The target is small, acid-soluble spore protein I from Bacillus anthracis.

Target sequence: MSFNLRGAVLANVSGNTQDQLQETIVDAIQSGEEKMLPGLGVLFEVIWKNADENEKHEMLETLEQGLKK

Starting nanobody (the binder, numbered sequentially): EVQLVESGGGVVQPGGSLRLSCAASGFTFSSYVMYWYRQAAGIERELIAYINRNGATHYVDSVKGRFTISRDNSENTMYLQMNSLRAEDTGLYYCARTDHLLSPPSGYDGDMDHWGQGTLVTVSS

This is the structural model for those sequences.
């Protein structure tokens, strides 16, 4: 099996509910482990690709504000 | 404490079938992706299949179509149904779990956090 991080992450969370996704995301963030960062990136990619322009704008506002602190 | 116990291994003829079980305890089984690995003598463990917490399955090419992974979250047990067995399927079969769903394994045994003891499958005439 060739390693495919994007595909493996998506397979692991396929069919997850919002509650399951929240638990997984929060656990990854709270662990502080750098090995979780590419997986979080894969999830952000899914969010971005499926967001409409208003949703993207709101995400960017939150991100910009967080980076200024 | 996390415990994984494999069973169901044995000796079968080529073309035969076996069903392996992995009994889990010490954690919330339904919250984790579960993995099957195998190890032939003298080589590293190799990933063969995994099943996510909602039942979606994935297989390496060498077993696809012959092996079926499943889970029963009410019994805290994962299964591997092995059909059309070949001599090259001989080896120790392990179940495994990682601690984090967003850091999936690279296919080598160094990526898993918890392993079972293994159950031996021998395919010989």
């Amino acid at each position: 099996m060739s390693f495919n991080l994007r595909g493996a992450v998506l397979a692991n969370v396929s069919g997850n509910t919002q509650d399951q996704l929240q638990e997984t995301i929060v656990d990854a963030i709270q662990s502080g482990e750098e090995k979780m960062l590419p997986g979080l990136g894969v999830l952000f990619e899914v969010i971005w690709k499926n967001a409409d322009e208003n949703e993207k704008h709101e995400m960017l506002e939150t991100l910009e504000q967080g980076l200024k602190k | 404490e996390v415990q994984l116990v494999e069973s169901g291994g044995g000796v079968v003829q080529p073309g035969g079938s076996l069903r392996l079980s992995c009994a889990a305890s010490g954690f919330t089984f339904s919250s984790y992706v579960m993995y099957w690995y195998r190890q032939a003598a003298g080589i590293e463990r190799e990933l063969i299949a995994y099943i996510n917490r909602n039942g979606a399955t994935h297989y390496v090419d060498s077993v696809k179509g012959r092996f079926t992974i499943s889970r029963d979250n009410s019994e805290n047990t994962m299964y591997l149904q092995m059909n059309s067995l070949r001599a090259e399927d001989t080896g120790l079969y392990y179940c495994a779990r990682t601690d984090h769903l967003l850091s999936p394994p690279s296919g080598y045994d160094g990526d898993m956090d918890h392993w079972g003891q293994g159950t031996l499958v021998t395919v010989s005439s």

All structures and binding effects described here are computed predictions, not measurements.

## Step 1: V33P+Y50W+A56V

With V33P+Y50W+A56V, predicted binding is improved, and this design becomes the parent, the one on which further changes are made. The starting nanobody cannot be placed reliably on the target. Now Pro33 in CDR1 rests against target Asn12, while Trp50 and Val56 in CDR2 meet target Ala11 and Ser14, respectively. Because the changes arrive together, none can be credited alone.

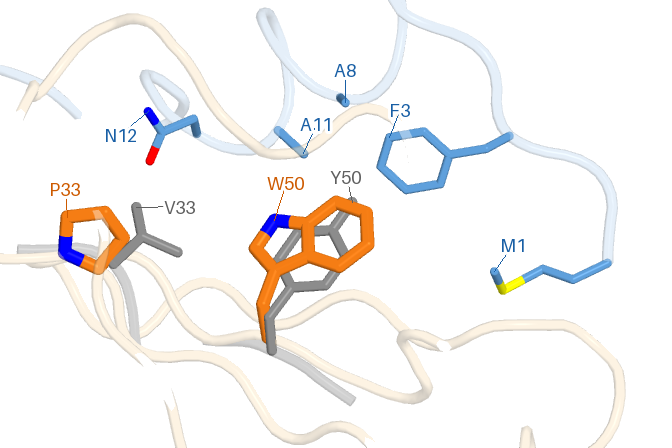
Y50W and V33P near target Phe3, Ala11 and Asn12, with old side chains gray, new ones orange and target residues blue. Here and below, any dashes link polar atoms that lie close in one sampled model; the text goes by what most predictions agree on, which may be fewer bonds.

## Step 2: S103F

S103F in CDR3 leaves predicted binding unchanged and is not kept. Serine contacts target Met36, and phenylalanine reaches target Lys35 as well. Elsewhere, binder Asn54 gains a hydrogen bond to the backbone of target Ser14, but binder Pro33 leaves target Asn12, so gains and losses may cancel.

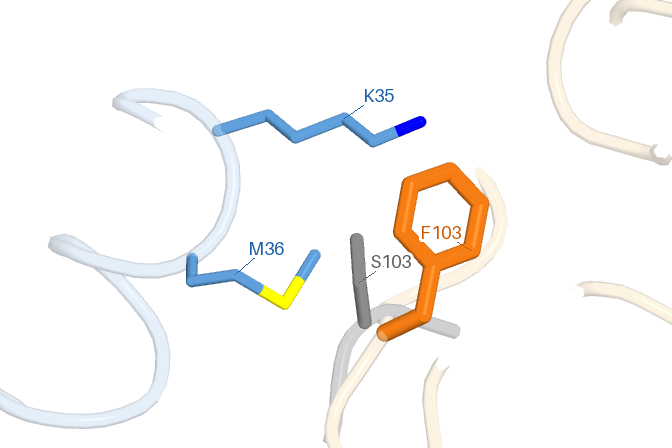
S103F beside target Lys35 and Met36.

## Step 3: N54S

N54S in CDR2 probably reduces predicted binding, and the parent stands. Like asparagine, serine hydrogen-bonds to target Asn16, Gln20 and the Gly15 backbone, so the local contacts do not explain the result. The shorter side chain may shift the pose: new contacts form elsewhere, while binder Pro33 and Leu101 lose theirs with target Asn12.

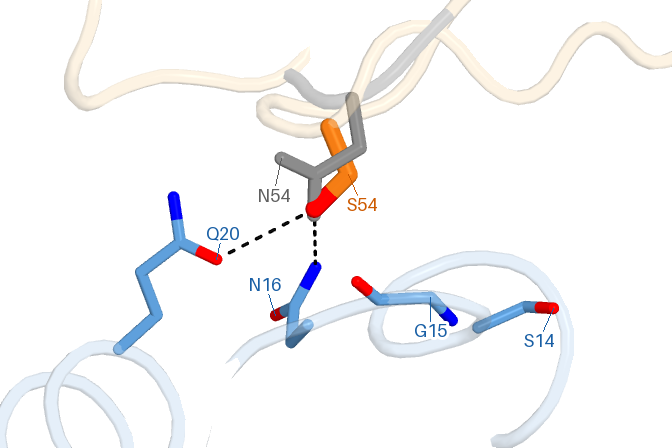
N54S with target Gly15, Asn16 and Gln20.

## Step 4: W50Y

The CDR2 reversion W50Y scores level with the parent, which retains Trp50. Tyrosine keeps the contact with target Ala11 and adds target Met1. Polar links to target Asp27 and Lys35 appear elsewhere as contacts with target Asn12 are lost. In this background, tryptophan is evidently not required for the gain of step 1.

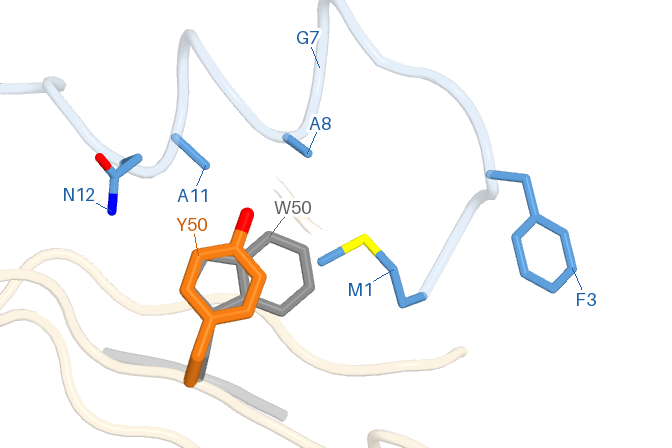
W50Y near target Met1, Phe3, Ala11 and Asn12.

## Step 5: W50M

Predicted binding is also unchanged by W50M, which is not adopted. The flexible methionine touches target Phe3 and Asn12 in addition to Ala11, but binder Leu101 loses its packing against target Glu23 and Thr24. At this stage, position 50 seems to accept several bulky side chains, aromatic or not.

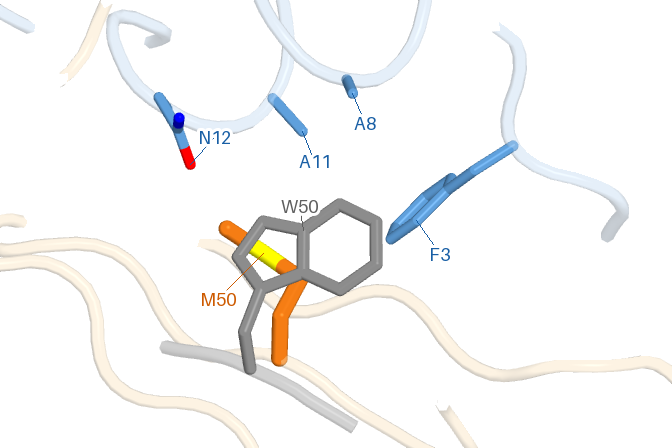
W50M among target Phe3, Ala8, Ala11 and Asn12.

## Step 6: L102V

L102V in CDR3 is expected to hurt, though with some doubt, and is dropped. Leucine lies across a largely nonpolar helical patch of target Thr24, Ala28, Gly39, Leu40 and Leu43. Valine keeps target Thr24 and Gly39 and picks up Met36, but loses the rest. It is probably too short to cover the patch.

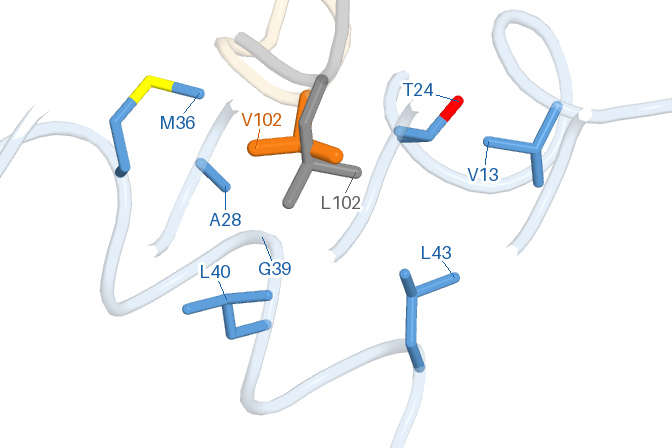
L102V with target Thr24, Ala28, Met36, Gly39, Leu40 and Leu43.

## Step 7: S106P

Predicted affinity stays about the same after S106P, so serine remains. This CDR3 residue only grazes target Phe3, and proline makes no lasting contact with the target. Binder Asp99 gains a salt bridge to target Lys35 but also nears the like charge of target Glu33. Stiffening the loop here appears to offer little.

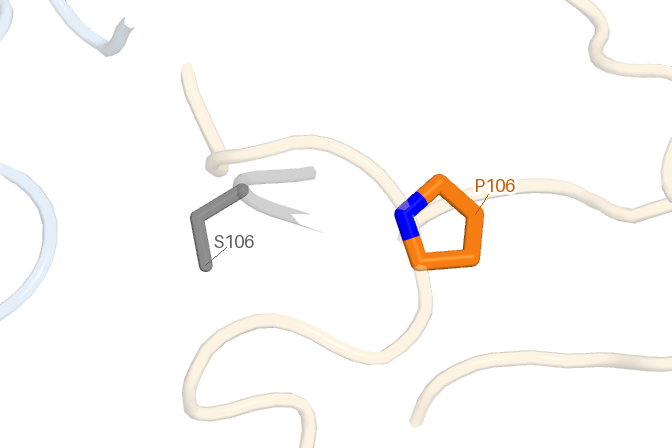
S106P, with the old binder laid onto the new pose and no target residue close enough to draw.

## Step 8: H58V

With H58V in CDR2, the design is predicted to bind more tightly and becomes the parent. Histidine lies against target Ala11, whereas valine meets target Phe3. A small nonpolar side chain plausibly suits that aromatic ring better than polar histidine does. A new salt bridge from binder Asp113 to target Lys35 may contribute, although the backbone of binder Leu101 loses its hydrogen bond to target Asn12.

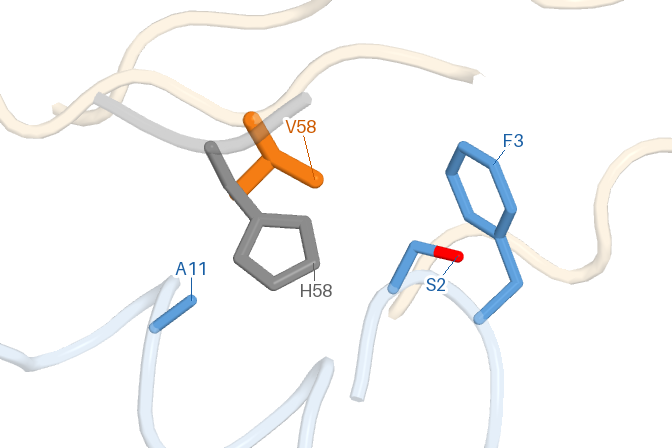
H58V near target Ser2, Phe3 and Ala11.

## Step 9: L102F

Predicted affinity probably decreases with L102F, and leucine is retained. The ring reaches target Val9 and Val13 but gives up Ala28 and Leu40, and the salt bridge from binder Asp113 to target Lys35 disappears. Together with the valine result, this suggests that the patch favors the shape of leucine, and that hydrophobicity alone is not enough.

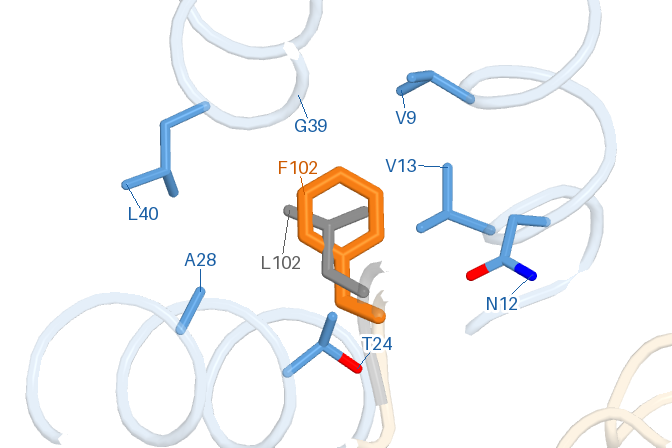
L102F with target Val9, Val13, Thr24, Ala28 and Leu40.

## Step 10: S103F

Repeated on the Val58 parent, S103F again leaves predicted binding unchanged and is set aside. Serine here only brushes target Asn12 and Met36. Phenylalanine sits against target Ala8 and Asn12, and its backbone hydrogen-bonds to the latter. However, binder Leu102 loses target Ala28 and Leu40, so the ring may gain its contacts at its neighbor's expense.

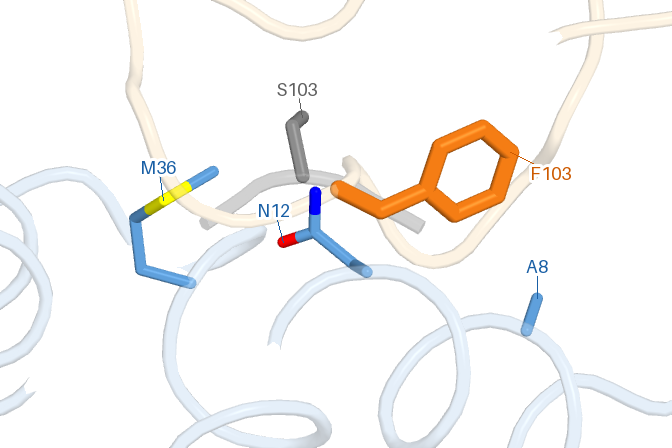
S103F beside target Ala8, Asn12 and Met36.

## Step 11: G107V

G107V in CDR3 is expected neither to help nor to hurt, and the parent keeps glycine. Valine reaches target Phe3 from a position that had no stable contact. At the same time, binder Leu47, Val58 and Val60 all lose that ring. The change seems to trade one set of nonpolar contacts for another.

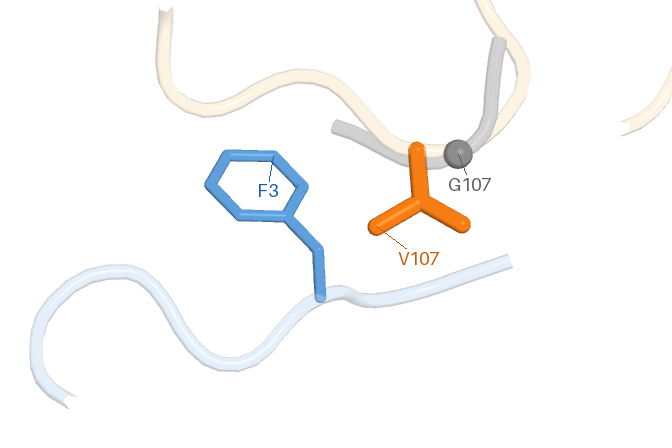
G107V next to target Phe3.

## Step 12: L101P

Predicted binding is reduced by L101P in CDR3, which is discarded. Leucine lies along target Glu23, Thr24 and Asp27, and its backbone hydrogen-bonds to that aspartate. Proline has only a backbone hydrogen bond to target Asn12. It lacks both the reach of leucine and a backbone NH to donate to a carboxylate, and either could account for the decrease.

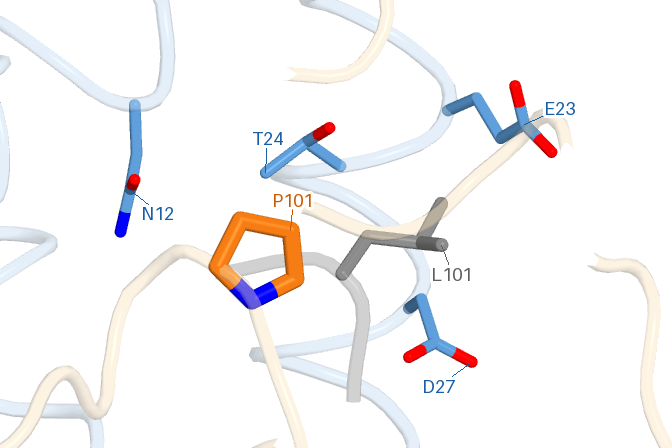
L101P with target Asn12, Glu23, Thr24 and Asp27.

## Step 13: R53H

R53H in CDR2 scores far below the parent and is rejected. Arginine rests against target Gln20 and forms a salt bridge with target Glu23. Histidine, shorter and mostly uncharged, instead hydrogen-bonds to target Asn16. Losing the charge pair is a likely cause, but the disturbance spreads further: binder Asn54 loses its hydrogen bond to target Gln20, and binder Val58 and Val60 come away from target Phe3.

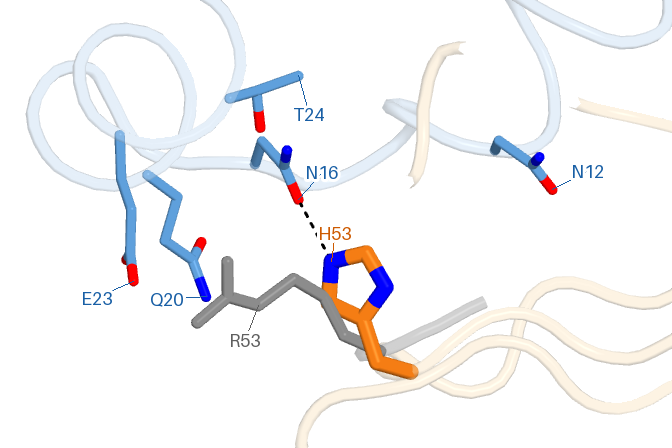
R53H near target Asn16, Gln20 and Glu23.

## Step 14: W50Y

When W50Y is repeated on the Val58 parent, predicted affinity decreases, so Trp50 stays. Tryptophan now spans target Phe3, Ala8, Ala11 and Asn12, of which tyrosine keeps only Ala11. Binder Val58 also loses target Phe3, and binder Asn52 loses a hydrogen bond to the backbone of target Asn12. The parent differs from that of step 4 only at position 58, which suggests that Val58 favors a pose in which the larger ring matters.

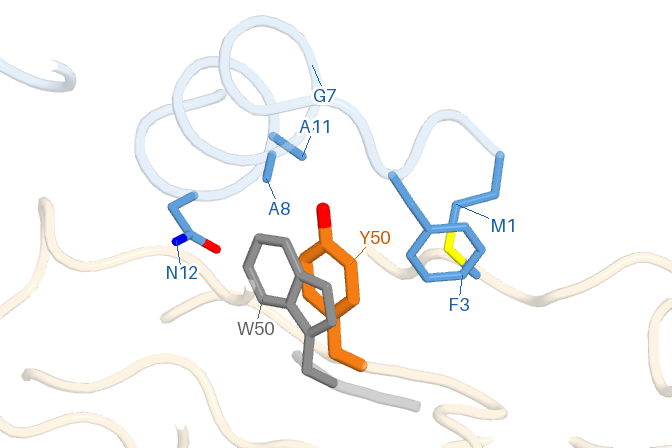
W50Y with target Phe3, Ala8, Ala11 and Asn12.

## Step 15: Y59R

Y59R in CDR2 probably lowers predicted affinity and is not carried forward. Both side chains make only glancing contact with target Ser2, and nothing is lost elsewhere at the interface. The contacts do not explain this outcome.

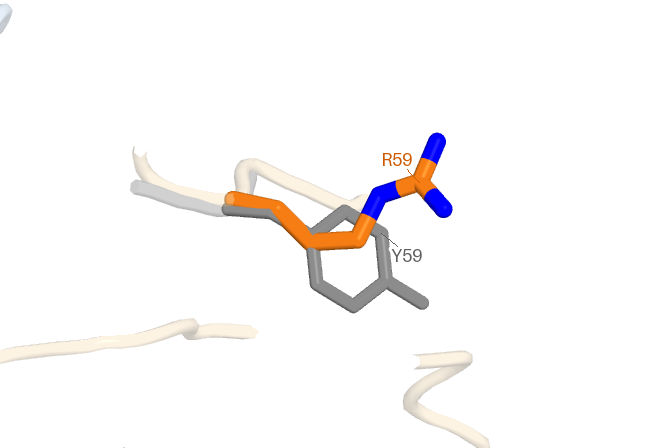
Y59R, with no target residue near enough to be shown.

## Step 16: P104L

Predicted affinity increases with P104L in CDR3, giving a new parent. Proline touches only target Leu5, whereas leucine also reaches target Val9, Pro38 and Gly39. Binder Val60 additionally meets target Met1. The longer side chain at position 104 probably buries nonpolar helical surface that proline leaves uncovered.

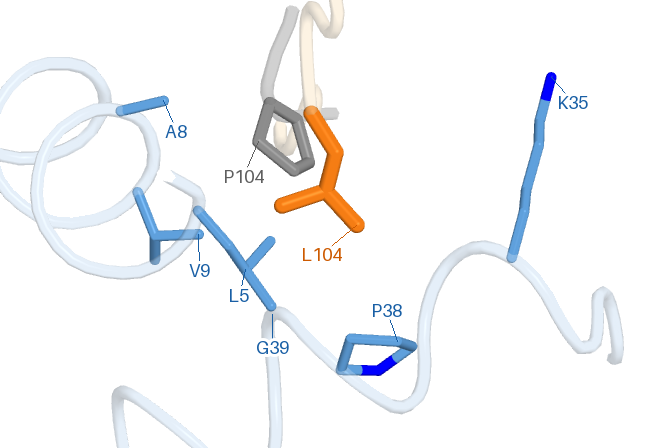
P104L among target Leu5, Val9, Pro38 and Gly39.

## Step 17: L104W

L104W scores above the parent and is kept. Tryptophan preserves the contacts of leucine and adds target Ala8 and Met36. Elsewhere, binder Pro33 and Leu102 gain target Asn12 and Leu43, while binder Trp50 and Pro105 lose target Ala11 and Ala8, respectively. The progression from proline through leucine to tryptophan suggests a broad hydrophobic site that rewards fuller coverage.

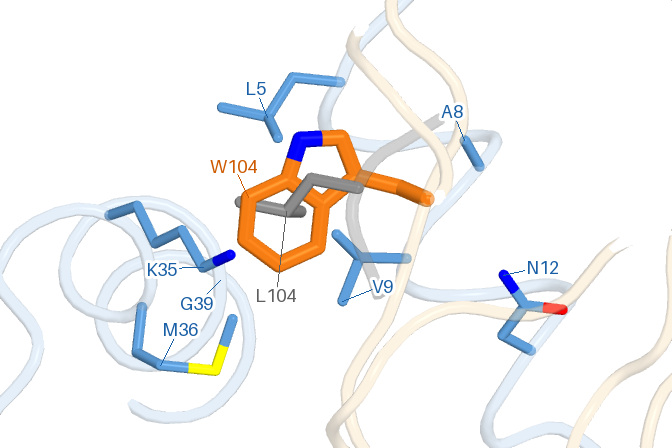
L104W among target Leu5, Ala8, Val9, Met36 and Gly39.

## Final design

The best design overall carries V33P+Y50W+A56V+H58V+P104W. Its predicted binding is greatly improved over the start, and its interface is modelled with moderate confidence.

Final sequence: EVQLVESGGGVVQPGGSLRLSCAASGFTFSSYPMYWYRQAAGIERELIAWINRNGVTVYVDSVKGRFTISRDNSENTMYLQMNSLRAEDTGLYYCARTDHLLSWPSGYDGDMDHWGQGTLVTVSS

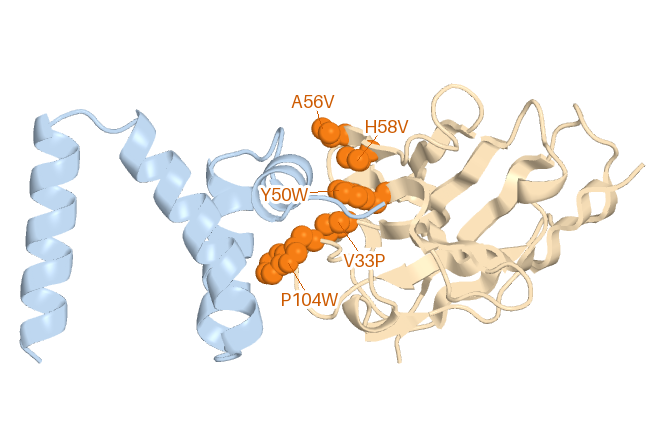
The whole final complex, with the target pale blue, the binder pale orange and side chains that differ from the start as orange spheres.

## What the predictions favor

The predictions favor a binder that covers the target's nonpolar surfaces with well-fitting side chains. In CDR3, position 104 does best with a large aromatic residue against target Leu5, Val9, Met36 and Pro38. Position 102 probably prefers leucine to either valine or phenylalanine against target Ala28, Leu40 and Leu43. Around target Phe3, binder Trp50 and Val58 appear to work together, alongside framework Leu47 and Val60. Binder Pro33 and Val56 also contact the target, but their separate contributions are untested.

Among the polar contacts, the clearest preference is for a long, positively charged side chain at binder position 53, facing target Glu23. Binder Leu101 is favored over proline, seemingly for its packing and its backbone hydrogen bond to target Asp27. Asparagine is probably better than serine at binder position 54, beside target Asn16 and Gln20.

The predictions argue against histidine at 53, proline at 101 and, less certainly, arginine at 59. Added bulk at 103 or 107 brings no predicted benefit, apparently because the new contacts displace existing ones.